# Fitting an antibody Fv to a Catenovulum STAS domain

The antibody covered a surface of a Catenovulum STAS domain-containing protein where a strand lay beside a helix bearing acidic and hydrophobic side chains. All structures and binding effects here were computed rather than measured, and may be mistaken.

Target: MTQYTRYQLEKIANITKAEEILNDFRELKVLGQNVKLDASQVERIDTSVLQLIVSLKKSLKEQELELEIENANQVVTNAACICGLNKVLSIN

Starting design: VH: EVKLVESGGGLVQPGGSLRLACATSGFTGSISEMSWVRQPPGKALEWLGFILNVPGSSTTEYSASVKGRFTISRDNSQSSLYLQMNTLRAEDSATYYCARNQFLETLAFAYWGQGTLVTVSA VL: DIVMTQSPSSLAVSAGEKVTMNCKSSQSLFDSRRGKNLLAWYQQKPGQSPKLLIYWASTRESGVPDRFTGSGSGTDFALTISSVQAEDLAVYYCKQSLQGTTFGGGTKLEIK

Predicted complex (target, then binder):
């Protein structure tokens, strides 16, 4: 049985929300489930939040769990590519 | 400052319904696991259930004593927690607390409200 | 369901004495994924809400005096107060969080 937690990123996912997102990601790390990040509503994202996602992915992998980014829009894919993080986050 | 405040307690007849609220403030982040706990006068604490709220999803679990009669929910802003109590009985008379951990990993209630009294009496 | 049993149900001691109260669970509270025993202790003074003292069986919550010590593992746990003070008058509850949540019946501490 594959269990997962779905987490919806807000419209603004940049440095102004980084503390809130970091706190949420700390909680996701301890739930013991795969994570699906829903990026469908994201209108702004920066390297601070992208690095939080990379950190979460690494932490989950240490528990043999996976992180998947779903519904990445052009804002998210462009930011990831510009930051050189598109491969590690598995988004094109 | 972290704060939990219950409201909505009162006198209700057997078979009636009541909705309790717990206003929350001072927490950072949107993920939370919050519980309702009750205590009949002079008796032990009894856990009733929790809601684990994650942006975009939520999960509830209930104790056997209230499953099917009580429902835990949160509003869209996630600043209020509710306990909908239906088909109330005399044994449901108690002080009702909302409680929250600081971090999910501790699985311990670091924050408690002051409680709200529910009396079920004919 | 996990049953939590506390003993004694009540006790009275003089200020300055050491007390130990016990909590037993019907099955082990050790969670291998977290590497912790999922047992917490709460203090409830008369007319007040419960207050967290100890989590993970032996970790003291911030602001809790050093005289409060949690110990034990598996199914057998204890809360020790090394030198009881007048403000320690309360009912003490243990709680498991391995499967759902269950409180013990409480131990009432009185100060002579």
């Amino acid at each position: 049985m594959t269990q997962y937690t779905r987490y919806q990123l807000e419209k603004i996912a940049n440095i102004t929300k980084a503390e809130e997102i970091l706190n949420d990601f700390r909680e996701l790390k301890v739930l013991g489930q795969n994570v699906k990040l829903d990026a469908s509503q994201v209108e702004r994202i920066d390297t601070s939040v992208l690095q939080l996602i990379v950190s979460l992915k690494k932490s989950l992998k240490e528990q043999e769990l996976e992180l998947e980014i779903e519904n990445a829009n052009q804002v998210v894919t462009n930011a990831a590519c510009i930051c050189g993080l598109n491969k590690v986050l598995s988004i094109n | 400052e972290v704060k939990l405040v219950e409201s909505g307690g009162g006198l209700v007849q057997p078979g009636g319904s009541l909705r309790l609220a717990c206003a929350t403030s001072g927490f950072t982040g949107s993920i939370s696991e919050m519980s309702w706990v009750r205590q009949p006068p002079g008796k032990a604490l009894e856990w009733l259930g929790f809601i684990l709220n994650v942006p975009g999803s939520s999960t509830t679990e209930y104790s056997a004593s209230v499953k099917g009669r009580f429902t835990i929910s949160r509003d869209n802003s996630q600043s209020s927690l509710y306990l909908q109590m239906n088909t109330l009985r005399a044994e449901d008379s108690a002080t009702y607390y909302c409680a929250r951990n600081q971090f999910l990993e501790t699985l311990a209630f670091a924050y408690w409200g002051q409680g709200t009294l529910v009396t079920v009496s004919a | 369901d996990i049953v939590m049993t506390q003993s004694p149900s009540s006790l009275a001691v003089s200020a300055g004495e050491k007390v130990t109260m016990n909590c037993k669970s019907s099955q082990s509270l050790f969670d291998s994924r977290r590497g912790k025993n999922l047992l917490a202790w709460y203090q409830q003074k008369p007319g007040q809400s419960p207050k967290l003292l100890i989590y993970w069986a032996s970790t003291r919550e911030s602001g809790v005096p050093d005289r409060f010590t949690g110990s034990g593992s598996g199914t057998d746990f204890a809360l020790t107060i090394s030198s009881v003070q007048a403000e320690d008058l309360a009912v003490y509850y243990c709680k498991q969080s391995l499967q759902g949540t269950t409180f013990g019946g409480g131990t009432k501490l009185e100060i002579k």

Numbering runs sequentially along each chain. Initially, CDR-H1 met the target helix around Asp24, CDR-H2 followed the strand from Thr5 to Gln8, and CDR-H3 and CDR-L1 lay near target Val30. Each design was built from and compared with the reference, the best design up to that point.

## Design 1: VL glutamine 99 to serine

VL glutamine 99 to serine, within CDR-L3, had a neutral influence on predicted binding. Neither side chain made a lasting contact with the target, and the substitution was not kept.

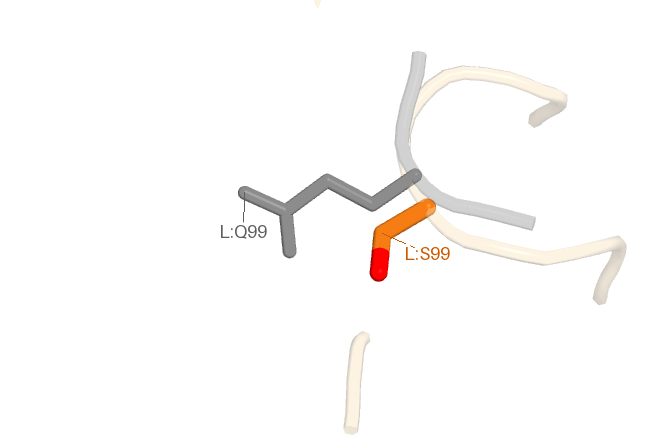
VL glutamine 99 to serine, old side chain gray and new orange, with no target residue (blue in other close-ups) near enough to draw. In every panel, a dashed line is a polar contact in that particular model; the text goes by what most predictions agree on, which may be fewer bonds.

## Design 2: VH serine 30 to arginine, leucine 52 to proline, serine 57 to histidine, leucine 104 to phenylalanine

With these substitutions across the VH loops, the antibody was predicted to be a far inferior binder. In the reference, VH Ser30 hydrogen-bonded to target Glu20 and Asp24, VH Ser57 bonded to the backbone of target Arg6, and both leucines rested against target Leu31. The variant could not be placed reliably, and no single substitution could be blamed.

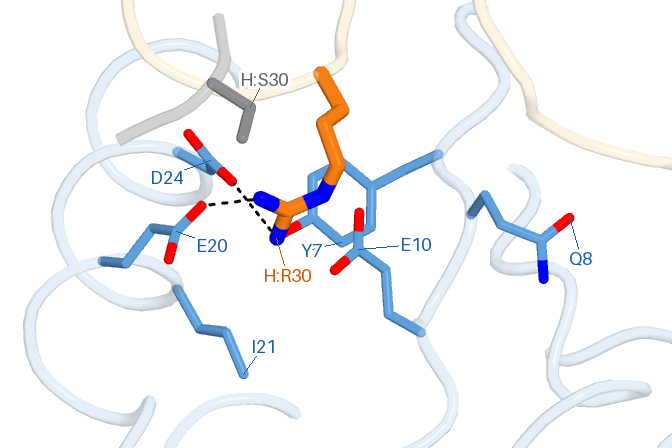
VH serine 30 to arginine, with target Tyr7, Glu10, Glu20 and Asp24.

## Design 3: VH glycine 56 to proline

For modelled binding, VH glycine 56 to proline in CDR-H2 was inconsequential. Glycine had grazed target Gln8, and proline grazed Arg6 as well. VH Ser30 gained a hydrogen bond to target Asp24, perhaps offsetting the contacts that VH Pro55 lost with target Tyr7 and VH Ser57 with target Arg6. Glycine stayed.

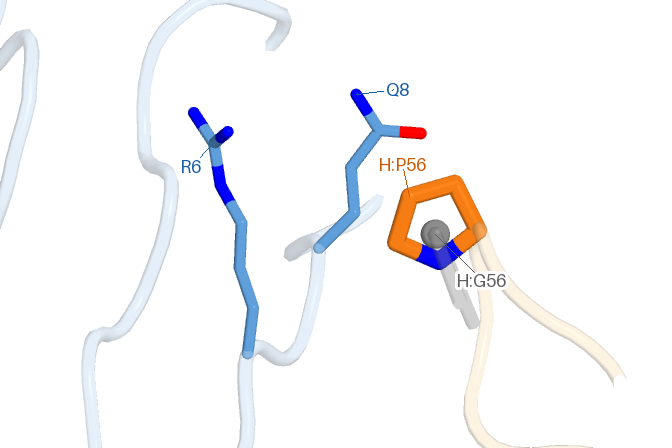
VH glycine 56 to proline, with target Arg6 and Gln8.

## Design 4: VH leucine 104 to glutamate

VH leucine 104 to glutamate, within CDR-H3, strongly disfavored predicted binding. Leucine had lain against target Glu27 and Leu31, its backbone hydrogen-bonding to Glu27. No dependable structure emerged, but a carboxylate probably suited neither the acidic neighbor nor the hydrophobic one.

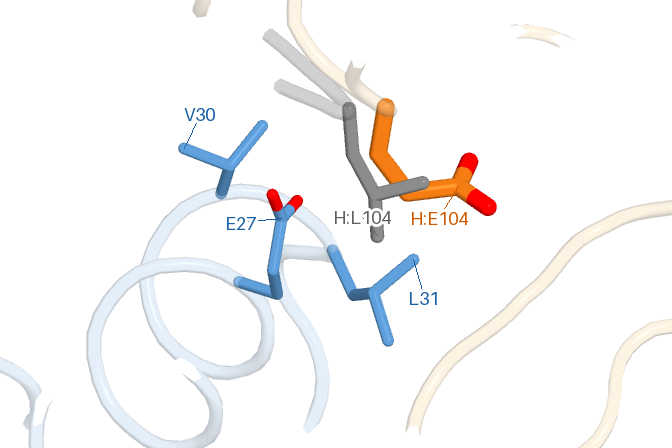
VH leucine 104 to glutamate, with target Glu27, Val30 and Leu31.

## Design 5: VH threonine 28 to asparagine, valine 54 to threonine, leucine 104 to isoleucine; VL arginine 34 to valine

Carrying these substitutions, the antibody was expected to bind far less well. VH Thr28 had touched target Glu19, VH Val54 had covered target Thr5 and Tyr7, and VL Arg34 had brushed target Val30. The new arrangement was uncertain. Added polarity at VH 54 or branching nearer the backbone at VH 104 might have disturbed packing, but neither was tested alone.

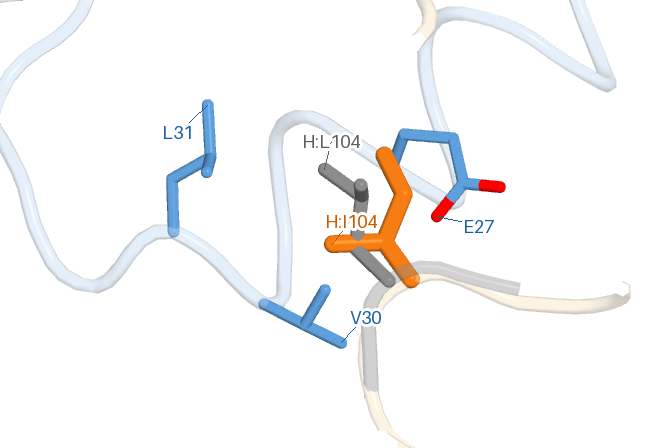
VH leucine 104 to isoleucine, overlaid on the reference pose, with target Glu27, Val30 and Leu31.

## Design 6: VH leucine 104 to phenylalanine

For computed binding, VH leucine 104 to phenylalanine was harmful. The residue kept its backbone bond to target Glu27 and its contact with Leu31, but its packing shifted from Glu27 to Val30. VL Arg33 lost its hydrogen bond to that valine's backbone, while VL Arg34 gained contact with the valine. Hydrophobicity alone seemed insufficient, and leucine's shape probably fitted better.

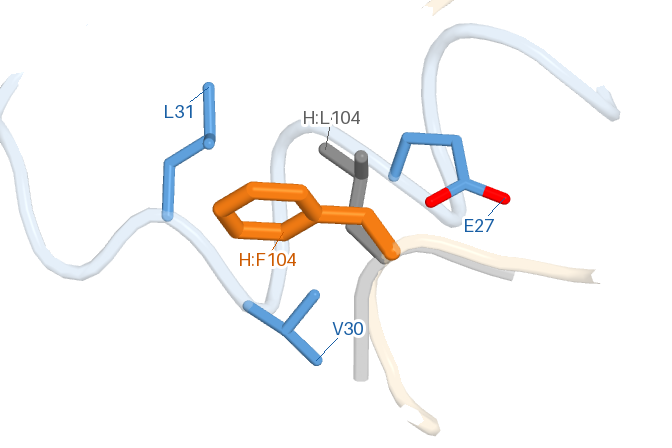
VH leucine 104 to phenylalanine, with target Glu27, Val30 and Leu31.

## Design 7: VH asparagine 53 to isoleucine

VH asparagine 53 to isoleucine, within CDR-H2, favored predicted binding, and this design became the reference. Neither residue steadily touched the target. VL Arg34 gained packing against target Val30 and VL Arg33 lost its bond there, but the same exchange had accompanied a setback in design 6, so the contacts did not explain the gain.

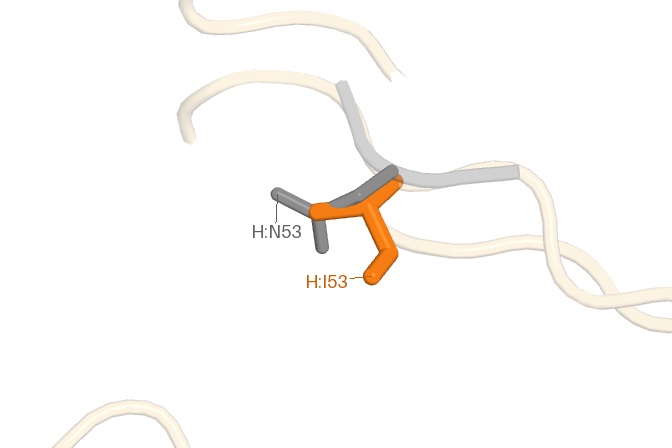
VH asparagine 53 to isoleucine, with no target residue near enough to draw.

## Design 8: VH glycine 29 to serine

With VH glycine 29 to serine installed in CDR-H1, the antibody was modelled as an equivalent binder. Both residues merely skimmed target Asp24, and the reference was unchanged.

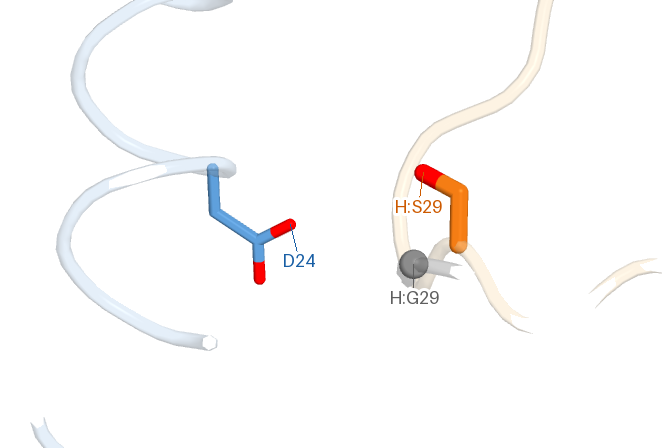
VH glycine 29 to serine, with target Asp24.

## Design 9: VH serine 30 to threonine, isoleucine 31 to leucine, serine 57 to asparagine, glutamate 105 to glutamine

For predicted binding, these substitutions were very harmful. VH Ile31 had nestled among target Tyr7, Asp24, Glu27 and Leu28, both serines had supplied hydrogen bonds, and VH Glu105 had made only glancing contact. No trustworthy pose was found. Although each change was conservative, reshaping the closely surrounded VH Ile31 may have contributed.

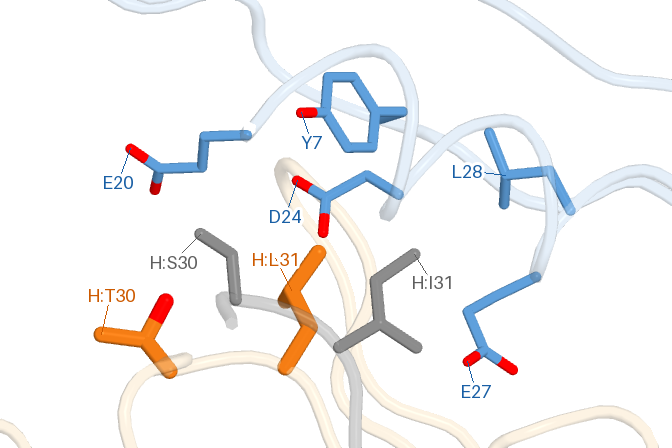
VH isoleucine 31 to leucine and serine 30 to threonine, overlaid on the reference pose, with target Tyr7, Glu20, Asp24, Glu27 and Leu28.

## Design 10: VH proline 55 to leucine

VH proline 55 to leucine, within CDR-H2, greatly disfavored modelled binding. Proline had pressed against target Tyr7 and shared a backbone-to-backbone hydrogen bond with Gln8. Leucine's contacts could not be established. Because proline restricts its own backbone, it plausibly held the loop in a shape matching the target strand.

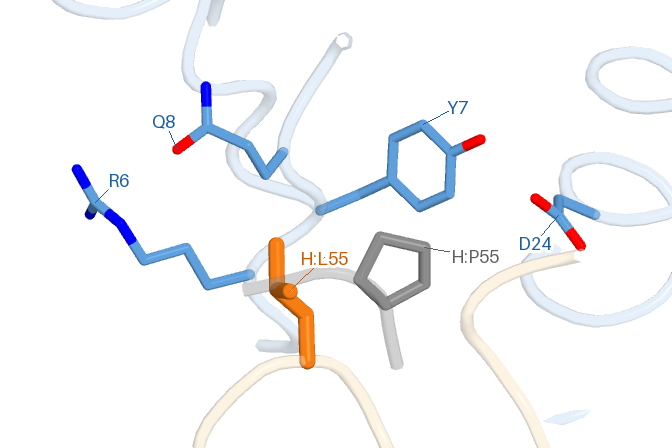
VH proline 55 to leucine, with target Arg6, Tyr7, Gln8 and Asp24.

## Design 11: VH isoleucine 31 to serine, leucine 52 to valine, proline 55 to lysine; VL arginine 34 to tyrosine

With this set installed, the antibody was predicted to be a much poorer binder. The substitutions shortened two side chains that had met the target helix, removed the proline beside the strand, and replaced VL Arg34, which had touched target Val30 and bonded to its backbone. Lost packing was a plausible cause, though there was no reliable pose to confirm it.

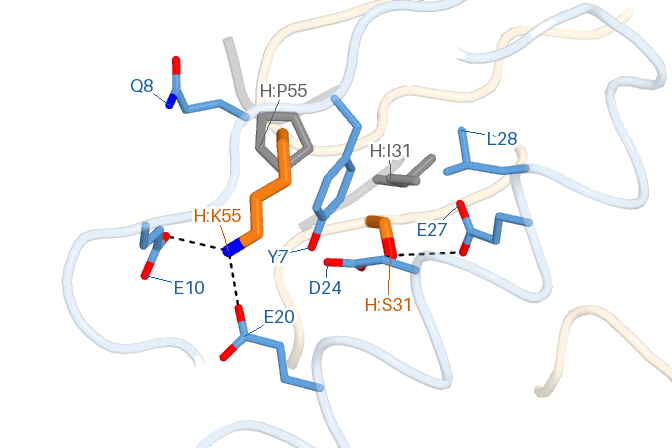
VH proline 55 to lysine and isoleucine 31 to serine, with target Tyr7, Gln8, Glu10, Asp24, Glu27 and Leu28.

## Design 12: VH serine 30 to arginine, serine 57 to tyrosine; VL glutamate 61 to histidine

For computed binding, these substitutions were beneficial, and all were carried into the new reference. Where VH Ser30 had offered only hydrogen bonds, the long, positive arginine formed salt bridges with target Glu10, Glu20 and Asp24 and hydrogen-bonded to Tyr7. VH Tyr57 gave up serine's bond to the target backbone, but lay across target Arg6, Tyr7, Gln8 and Asp38 and hydrogen-bonded to Asp38. VL 61, in CDR-L2, had no stable contact before or after.

Elsewhere, VL Arg33 reached target Leu65 and VL Arg34 bonded to the backbone of target Leu31. VH Ile31 and Val54 lost their packing with target Tyr7, and VH Leu104 its bond to target Glu27. Charge pairing and aromatic packing probably outweighed these losses, although neither was isolated. The same arginine had appeared in design 2, suggesting that its companions mattered.

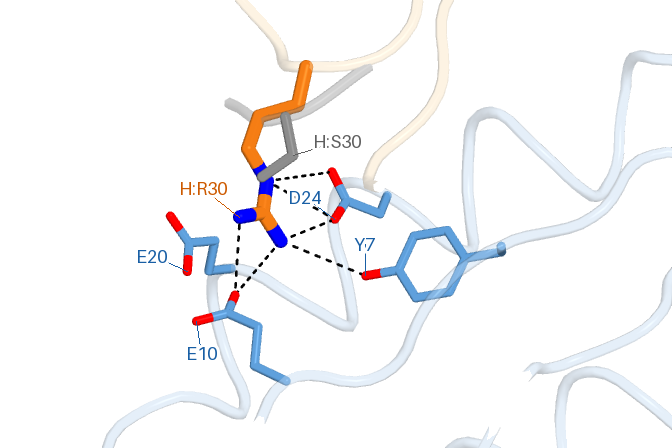
VH serine 30 to arginine, with target Tyr7, Glu10, Glu20 and Asp24.

## Design 13: VH arginine 30 to histidine, proline 55 to lysine, glycine 56 to alanine

These substitutions within CDR-H1 and CDR-H2 disfavored predicted binding. VH His30 still touched target Glu20 and hydrogen-bonded to Asp24, but lacked arginine's salt bridges and its bond to target Tyr7. VH Lys55 stayed against that tyrosine and formed a salt bridge with target Glu10, yet lost the backbone bond to Gln8. VH Ala56, like glycine, only grazed target Gln8, and VL Arg34 lost its bond to target Leu31. The relocated positive charge apparently could not repay these losses.

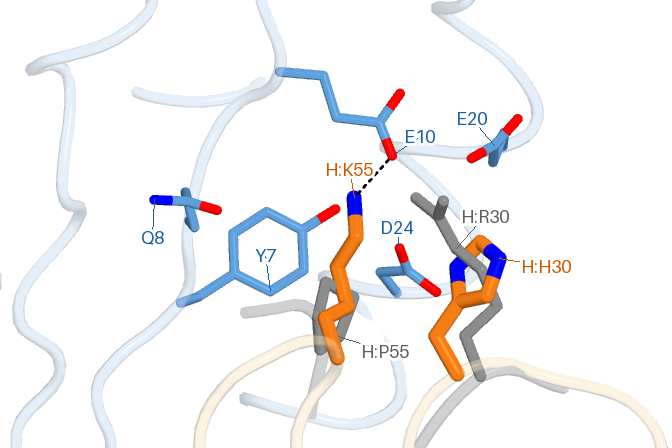
VH arginine 30 to histidine and proline 55 to lysine, with target Tyr7, Gln8, Glu10, Glu20 and Asp24.

## Design 14: VH glycine 29 to serine, glutamate 33 to isoleucine, asparagine 101 to valine, phenylalanine 109 to leucine

With these substitutions installed, the antibody was predicted to be a superior binder and became the reference. None of the original residues had steadily met the target. In CDR-H1, VH Ser29 now brushed target Glu27 and VH Ile33 brushed target Leu31, while VH Val101 and Leu109 in CDR-H3 made no lasting contact. Such light touches explained little. Removing a negative charge near an acidic surface, or altering loop support, might have helped.

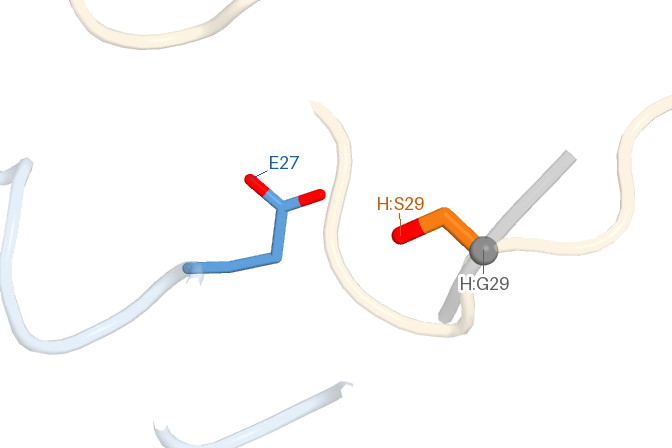
VH glycine 29 to serine, with target Glu27.

## Design 15: VH serine 29 to threonine, glycine 56 to aspartate; VL arginine 33 to lysine

For expected binding, these substitutions were severely harmful. VH Ser29 and Gly56 had only skimmed target Glu27 and Gln8, respectively, while VL Arg33 had rested on target Gly32. The variant's placement was unresolved. Aspartate may have brought unwelcome charge toward the acidic surface, but its effect could not be separated from the others.

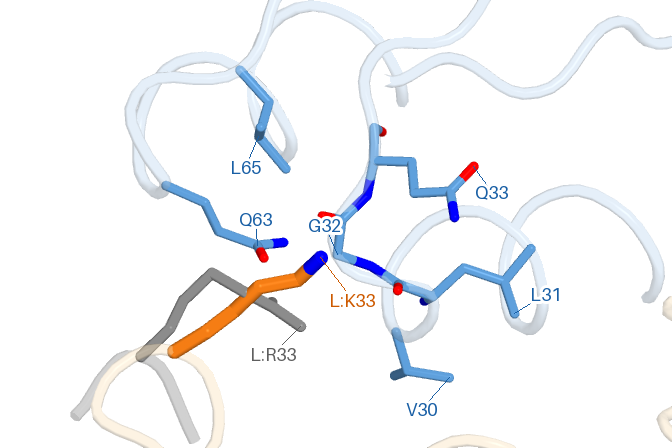
VL arginine 33 to lysine, overlaid on the reference pose, with target Val30, Leu31, Gly32, Gln63 and Leu65.

## What the target asked of a binder

Design 14 was the best overall, with a confidently modelled interface and far better predicted binding than the start. It combined the substitutions of designs 7, 12 and 14.

Final design: VH: EVKLVESGGGLVQPGGSLRLACATSGFTSRISIMSWVRQPPGKALEWLGFILIVPGYSTTEYSASVKGRFTISRDNSQSSLYLQMNTLRAEDSATYYCARVQFLETLALAYWGQGTLVTVSA VL: DIVMTQSPSSLAVSAGEKVTMNCKSSQSLFDSRRGKNLLAWYQQKPGQSPKLLIYWASTRHSGVPDRFTGSGSGTDFALTISSVQAEDLAVYYCKQSLQGTTFGGGTKLEIK

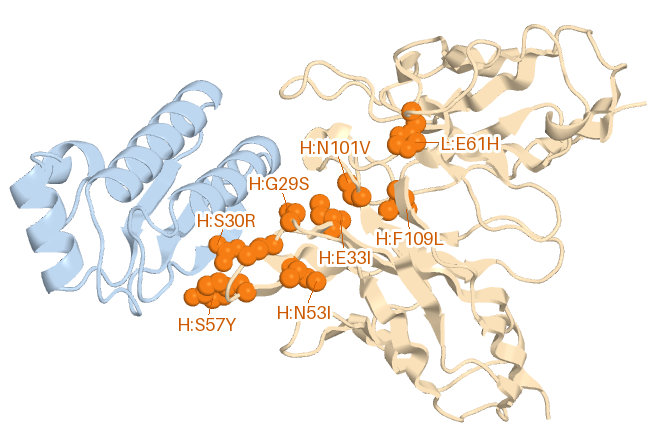
The final complex, with the target pale blue, the binder pale orange and side chains differing from the start as orange spheres.

Along the target helix, the predictions favored a long, positive side chain at VH 30, where arginine finally paired with target Asp24 and the nearby loop residue Glu10. They also favored aliphatic packing, with VH Ile31 against target Asp24, Glu27 and Leu28, and VH Leu52 and Leu104 against target Leu31. Along the strand, they favored VH Val54 beside target Thr5, the rigid VH Pro55 at target Tyr7 and Gln8, and an aromatic VH Tyr57 able to hydrogen-bond to target Asp38. VH Glu105 and VL Arg33 covered the edge at target Val30 and Gly32, while VH Ile53 helped without steady contact.

The predictions argued most directly against glutamate or phenylalanine at VH 104 and leucine at VH 55. Replacing VH Ile31, Leu52 or Arg30 also looked risky, although that evidence came only from combined substitutions.